# Editing an antibody against a thioredoxin

The starting design is an antibody Fv modelled on the surface of a thioredoxin from Methanomicrobiales. Every structure and change in binding here comes from computation, not measurement.

Target: MAVKVLSFYQDGCMGCLEQESINKEIEADLEIEIEAIDAKEHQEYISRYGLKVTPTTIILCDDQVVEKVEGILLQEEFLELLTKYL

Starting design: VH: QVQLQQSGAELVRPGTSVKVSCKASGYDFTSAELEWIKQRPGQGLEWIGVINPLFDSINYNEKFRVKATLTADKSSSTAYMQLSSLTSDDSAVYFCARDFFNYWGQGTLVTVSA VL: DIVMTQAAPSVPVTPGESVSISCRSSKSLTRSNGTSLLFWFLQRPGQSPQVLIYRGSNRASGVPDRFSGSGSGTAFTLRISRVEAEDVGVYYCMQYLQDPLTFGSGTRLEIK

Structure prediction before any mutation:
């Protein structure tokens, strides 16, 4: 029921710039909030979610990880993944 | 000022190993990924892989996964690439680059000579 | 792996003229919003490569506006207007849609 989306980024990450653009379109289309998290500023999440690269998108459903996507998550795939849980 | 200073030219024999260094300065070493690129004369550029010091993670081009070993020392802000079982095909200039290719080292010439 | 093809190994040009350098990819690099996940680099003789264009058409900081990138899908063009002597070097395209990152074979710009 409670769907939460986390988007991890780093400074100087070109893929993160692309993902930021995609995330804004998703937020507008689905009227959801995607939490953008600077991985360097919040290093506690590195071990918690096994972060290896940015961008990384985590989808939580009732506080459980249901999707972890490493690298750029294009809008079409992102919509497909989110509709599974909305 | 961001700088990437690479180690000097290497002349080595086939079958040996060599380790190239890339020292970063003027920037937080863990804030960006560091890429390694191979350039042979007339062959263009090949991506070897990337090391991310923030995550302690490495992603290799599969073509180089056995040939190259990437490491980093956060305390000295230095990335390393070791090339093993050297052949003449490994003779090239090797670059490190960071901040998704916005900054490049000067290159390290490796010459493998029998 | 995404194969990047630069069919012309060299392109001659007279200073002051314009030139175009082509690059093709084996897979579409273009997002639905029209952004292409492609770099253009210049490597001048004896130097490291430098970024000219990112996102297919965005000039990197300090790059003159006589450099422009265009194209979409699987076909891309770097255009250099009013070529100057310092533009001599090898031009590479590179895709960053997926790993491994792959470069074109390079196109050398030669002054006649």

Numbering runs sequentially along each chain, and antibody residues are marked heavy or light. Heavy L54 and F55 rest on a target patch including Q10, A39 and I46, while heavy D28 forms a salt bridge with target K40. Light R31 and R55 both pair with target E18, on a helix. Heavy F100 and light Y54 meet target M14, in a loop.

1. Heavy L54F/S57K changes two CDR-H2 residues. The leucine touches target Q10, A39, K40, Q43 and I46, and the serine hydrogen-bonds to the backbone of target K52. Honestly, this mutant looks like a big step backward in predicted binding from the reference, meaning the best design so far. It has no reliable pose. Crowding or repulsion between lysines could be responsible, but the edits cannot be separated.

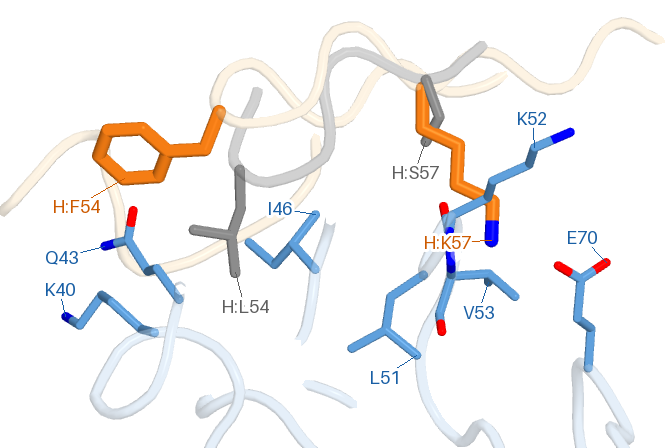
Heavy L54F/S57K laid onto the earlier pose near target K40, I46 and K52, with old side chains gray, new ones orange and target residues blue. Each close-up shows one of several predicted models, with close polar atoms joined by dashes; the text follows the consensus of the predictions, so the two can differ.

2. Light T35R replaces a CDR-L1 threonine that grazes target E18. Against the target, the mutant is predicted to perform far worse than the reference. The arginine gains a hydrogen bond to target S21, so the contacts do not explain the loss.

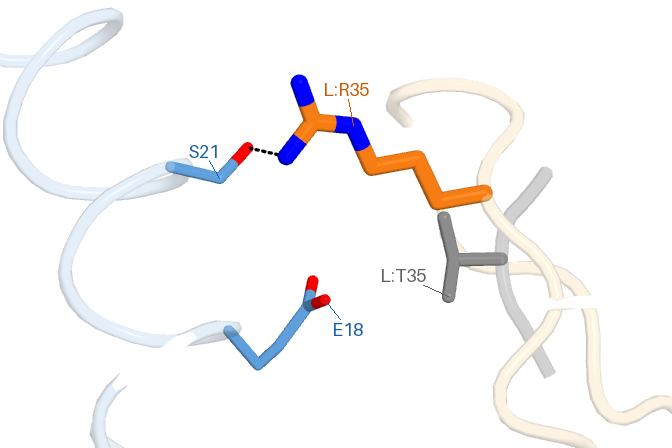
Light T35R beside target E18 and S21.

3. Light R55M swaps out a CDR-L2 arginine that forms a salt bridge with target E18 and hydrogen-bonds to the backbone of target L17. Introduced into the reference, it produces a large loss in predicted binding. No convincing pose emerges, probably because methionine can supply neither polar interaction.

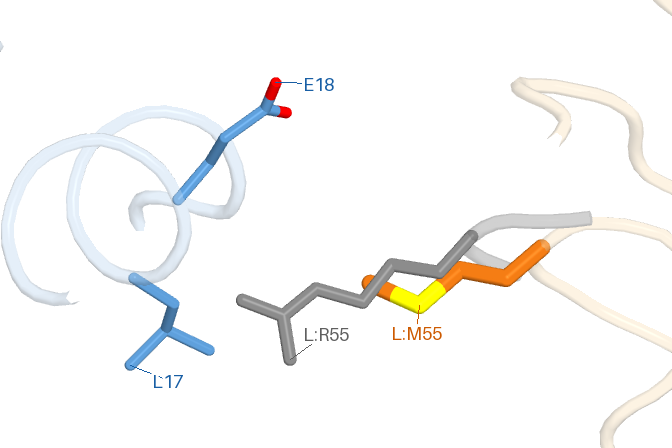
Light R55M beside target L17 and E18.

4. Light S32H/R55K puts lysine in place of that same arginine and changes a CDR-L1 serine that brushes target Q75. Honestly, the prediction looks like a major setback. The pose is uncertain. Lysine keeps the charge but may lack arginine's reach and hydrogen-bonding geometry, though the histidine could also contribute.

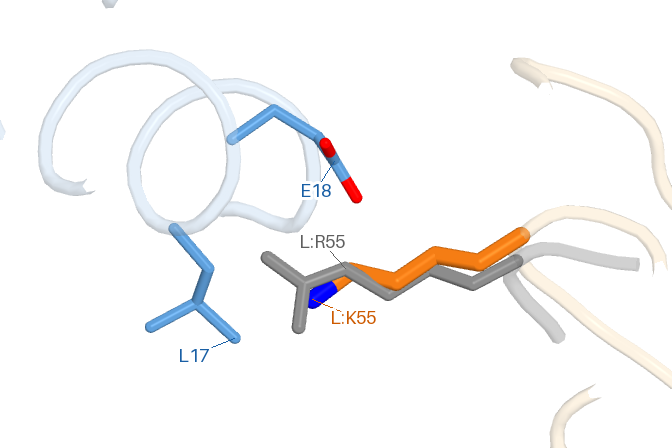
Light R55K with target L17 and E18.

5. Light T35F/R55K pairs the lysine with a phenylalanine, replacing two residues that touch target E18, the threonine only faintly. Against the target, this mutant fares far worse than the reference in the model. Again there is no dependable pose. The shared lysine is a suspect, but neither mutant isolates it.

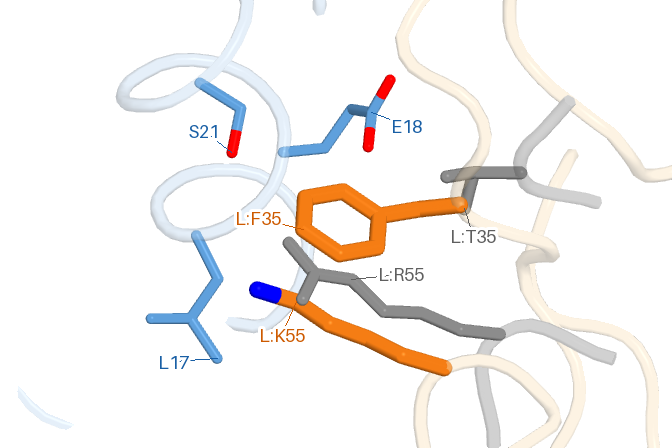
Light T35F/R55K near target L17, E18 and S21.

6. Heavy F100N/light N33D changes the CDR-H3 ring lying on target M14 and a CDR-L1 asparagine skimming target S21 and E25. Introduced into the reference, the pair produces about no net change in predicted binding and is not kept. Heavy N100 still touches target M14 and hydrogen-bonds to its backbone, while light D33 sits near the like charge of target E25. A gain and a penalty may cancel.

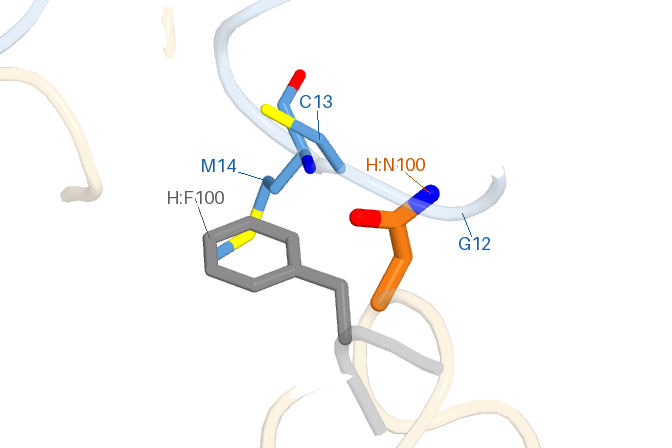
Heavy F100N beside target G12, C13 and M14.

7. Light L97Y replaces the CDR-L3 leucine resting on target L74. Honestly, the mutant looks much weaker in predicted binding. The tyrosine finds no steady contact, and although new contacts appear at target Q10 and K40, packing on target K52 and I22 is lost. The larger ring probably fits poorly and shifts the antibody.

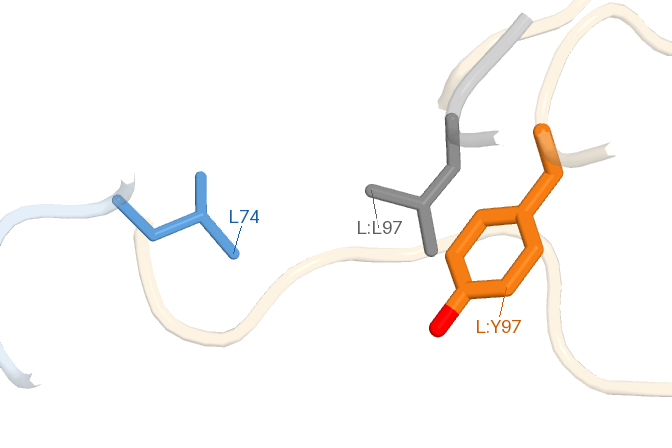
Light L97Y beside target L74.

8. Light R55G removes the side chain that holds target L17 and E18. Against the target, the mutant is expected to do far worse than the reference. It cannot be placed with confidence. As with methionine, losing the salt bridge and hydrogen bond is the likely cause.

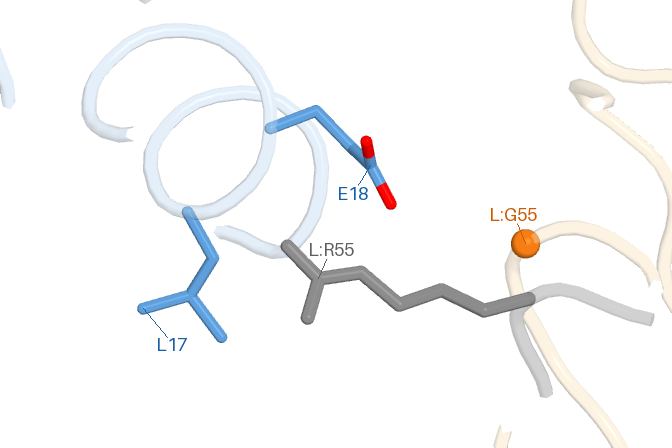
Light R55G with target L17 and E18.

9. Heavy F100G strips away the ring that lies on target M14. Introduced into the reference, it produces a gain in predicted binding and is carried forward. The glycine only grazes target G12 and M14, and light Y54 loses that methionine. However, light F39 now packs against it, heavy D99 hydrogen-bonds to its backbone, and light Y96 meets target E18. Removing bulk seems to let the neighbors settle in.

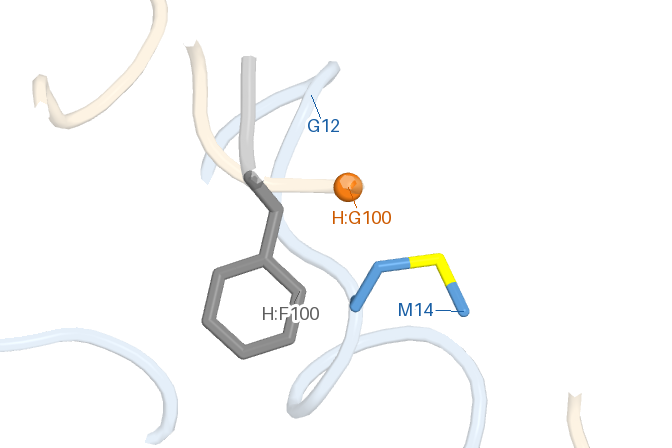
Heavy F100G beside target G12 and M14.

10. Heavy E33P replaces a CDR-H1 glutamate that hardly reaches target V53. Honestly, this mutant looks like an improvement in the prediction, and it becomes the reference. The proline nestles against target Q10 and G12, and heavy S31 gains contacts with target Q10 and K40, though heavy D99 loses its hydrogen bond. A compact, rigid, uncharged residue may suit this target loop better.

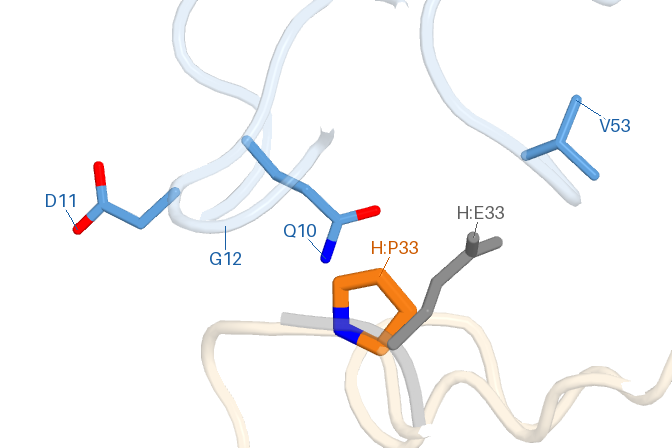
Heavy E33P among target Q10, D11, G12 and V53.

11. Light Y96K changes a CDR-L3 tyrosine that now touches target M14 and hydrogen-bonds to target E18. Against the target, the mutant is computed to perform far worse than the reference. No trustworthy pose results. Lysine might seem a natural partner for glutamate, but the ring's packing probably matters more.

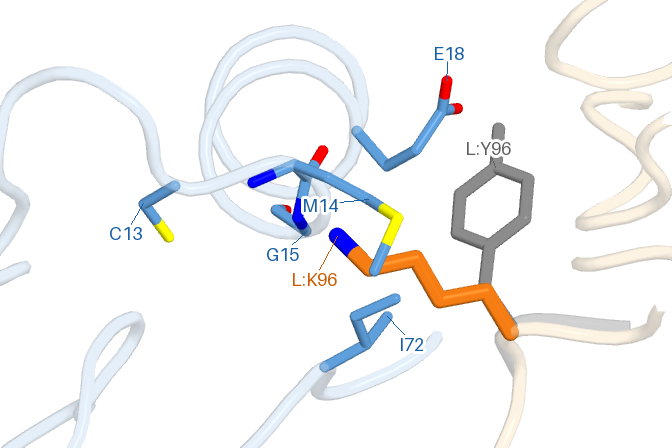
Light Y96K laid onto the earlier pose near target M14, E18 and I72.

12. Light N33F replaces an asparagine that now hydrogen-bonds to target E25. Introduced into the reference, it produces a steep drop in modelled binding. The ring lies against target E25 and Q75, while heavy F55 loses its packing on target Q10, and light Y96 on target E18. Covering a carboxylate with a nonpolar ring is plausibly costly.

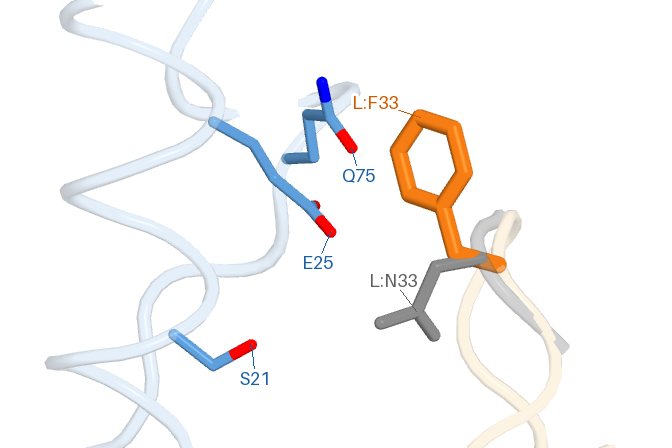
Light N33F near target S21, E25 and Q75.

13. Light F39W/L97Y enlarges two residues that touch target M14 and L74, respectively. Honestly, the predicted result looks like a long step backward. The pose is unresolved. The tyrosine is already damaging alone in an earlier reference, so the tryptophan's role is unclear.

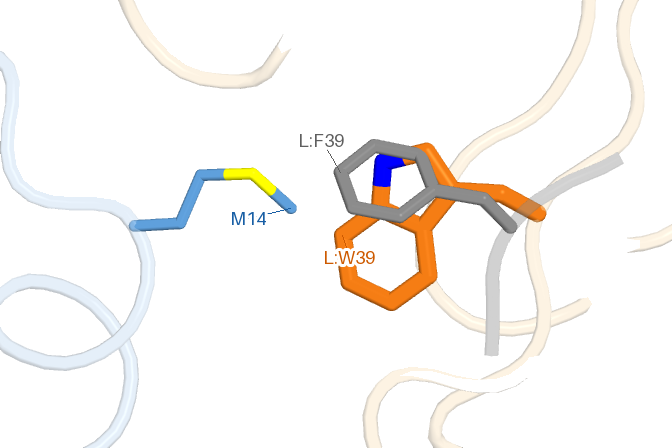
Light F39W beside target M14.

14. Heavy F55Y adds a hydroxyl to the ring surrounded by target Q10, A39, I46, L51, K52, V53 and T54. Against the target, the mutant is predicted to fall far short of the reference. It has no reliable pose. This largely nonpolar pocket probably lacks either room or a partner for the hydroxyl.

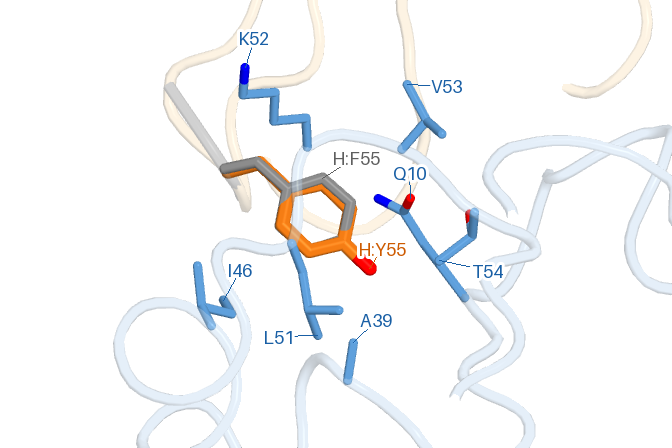
Heavy F55Y among target A39, I46, L51 and V53.

15. Light L37P changes a CDR-L1 leucine lying against target E18. Introduced into the reference, it produces a large loss in computed binding. The proline keeps that contact, but light R31 gives up target S21 and I22 while packing onto target E18, and heavy F55 loses target Q10. Proline may distort the loop in ways that new contacts elsewhere cannot repay.

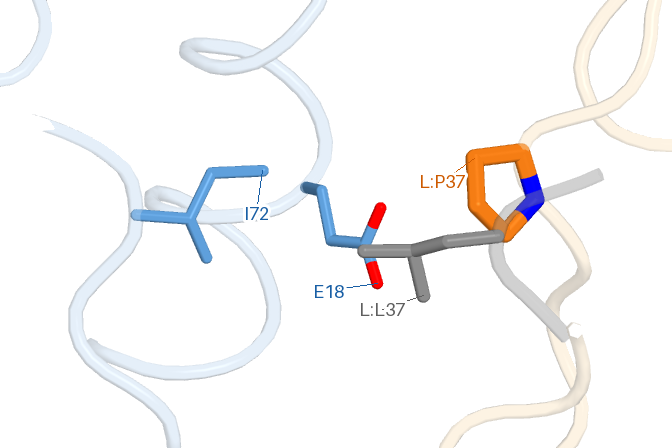
Light L37P near target E18 and I72.

16. Heavy G100E puts a side chain back where glycine skims target G12 and M14. Honestly, the mutant looks far poorer than the reference in the model. The glutamate packs against both, but contacts with target Q10, E18 and Q75 disappear elsewhere. Bulk likely displaces the neighbors, and partly burying a charge may add to the cost.

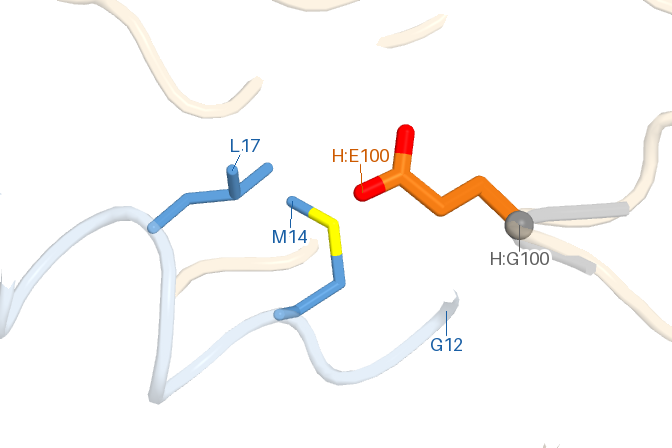
Heavy G100E near target G12, M14 and L17, with the old binder laid onto the new pose.

17. Light S32T/Y96F changes a serine hydrogen-bonded to target Q75 and the tyrosine that touches target M14 and hydrogen-bonds to target E18. Against the target, the mutant is predicted to perform better than the reference, and both edits are kept. Both hydrogen bonds go: the threonine just brushes target Q75 and E76, and the phenylalanine packs against target M14 and I72. Heavy R98 gains a salt bridge with target D11. Better nonpolar packing may help, but neither edit can be credited alone.

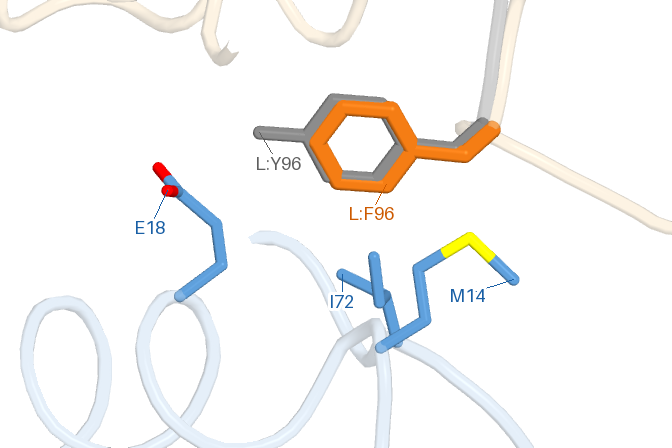
Light Y96F among target M14, E18 and I72.

18. Heavy F55L shrinks the residue filling the pocket around target I46 and V53. Introduced into the reference, it leaves predicted binding about unchanged and is not adopted. Leucine holds target I46, L51, K52 and V53 but loses target Q10, A39 and T54, suggesting that the pocket's nonpolar core matters most.

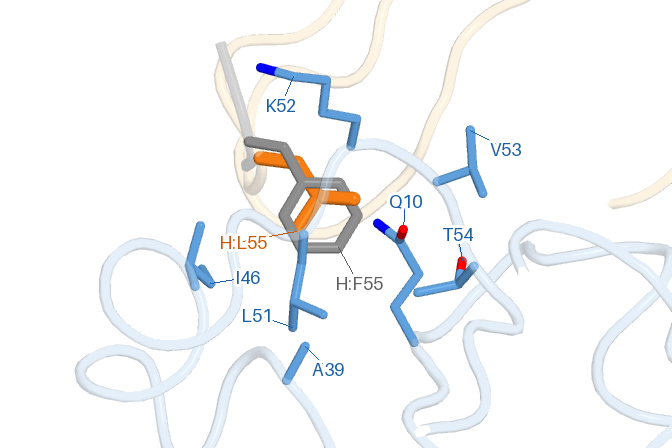
Heavy F55L among target I46, L51, K52 and V53.

The best design carries heavy E33P/F100G and light S32T/Y96F. It is predicted to bind far better than the start, with a confidently modelled interface.

Final design: VH: QVQLQQSGAELVRPGTSVKVSCKASGYDFTSAPLEWIKQRPGQGLEWIGVINPLFDSINYNEKFRVKATLTADKSSSTAYMQLSSLTSDDSAVYFCARDGFNYWGQGTLVTVSA VL: DIVMTQAAPSVPVTPGESVSISCRSSKSLTRTNGTSLLFWFLQRPGQSPQVLIYRGSNRASGVPDRFSGSGSGTAFTLRISRVEAEDVGVYYCMQFLQDPLTFGSGTRLEIK

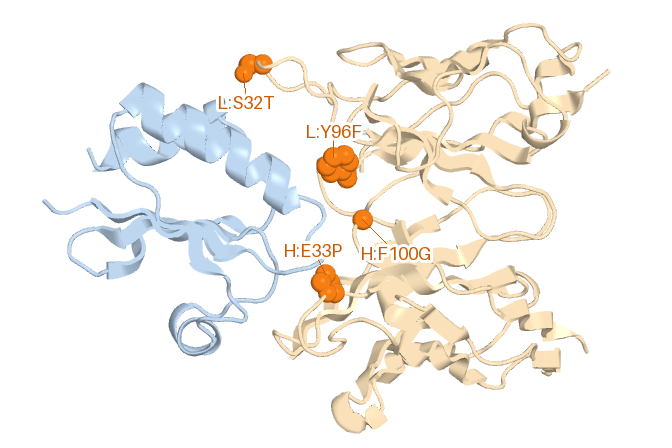
The final complex, with the target pale blue, the antibody pale orange and side chains that differ from the start as orange spheres.

So what does this thioredoxin want from a binder? The predictions favor a nonpolar side chain at heavy 55, phenylalanine or leucine, in the pocket around target I46, L51 and V53, with heavy L54 and S57 alongside. On the acidic helix, they favor keeping light R55 on target E18, supported by light R31 and L37. Around target Q10 to M14, they favor compact residues, proline at heavy 33 and glycine at heavy 100, with an aromatic ring at light 96 against the methionine. Light L97 suits target L74.

They argue against tyrosine at heavy 55 or light 97, glutamate at heavy 100 and lysine at light 96. In CDR-L1, they disfavor phenylalanine at light 33, arginine at light 35 and proline at light 37. Overall, they appear to reward a close fit more than an extra hydrogen bond or a bigger side chain.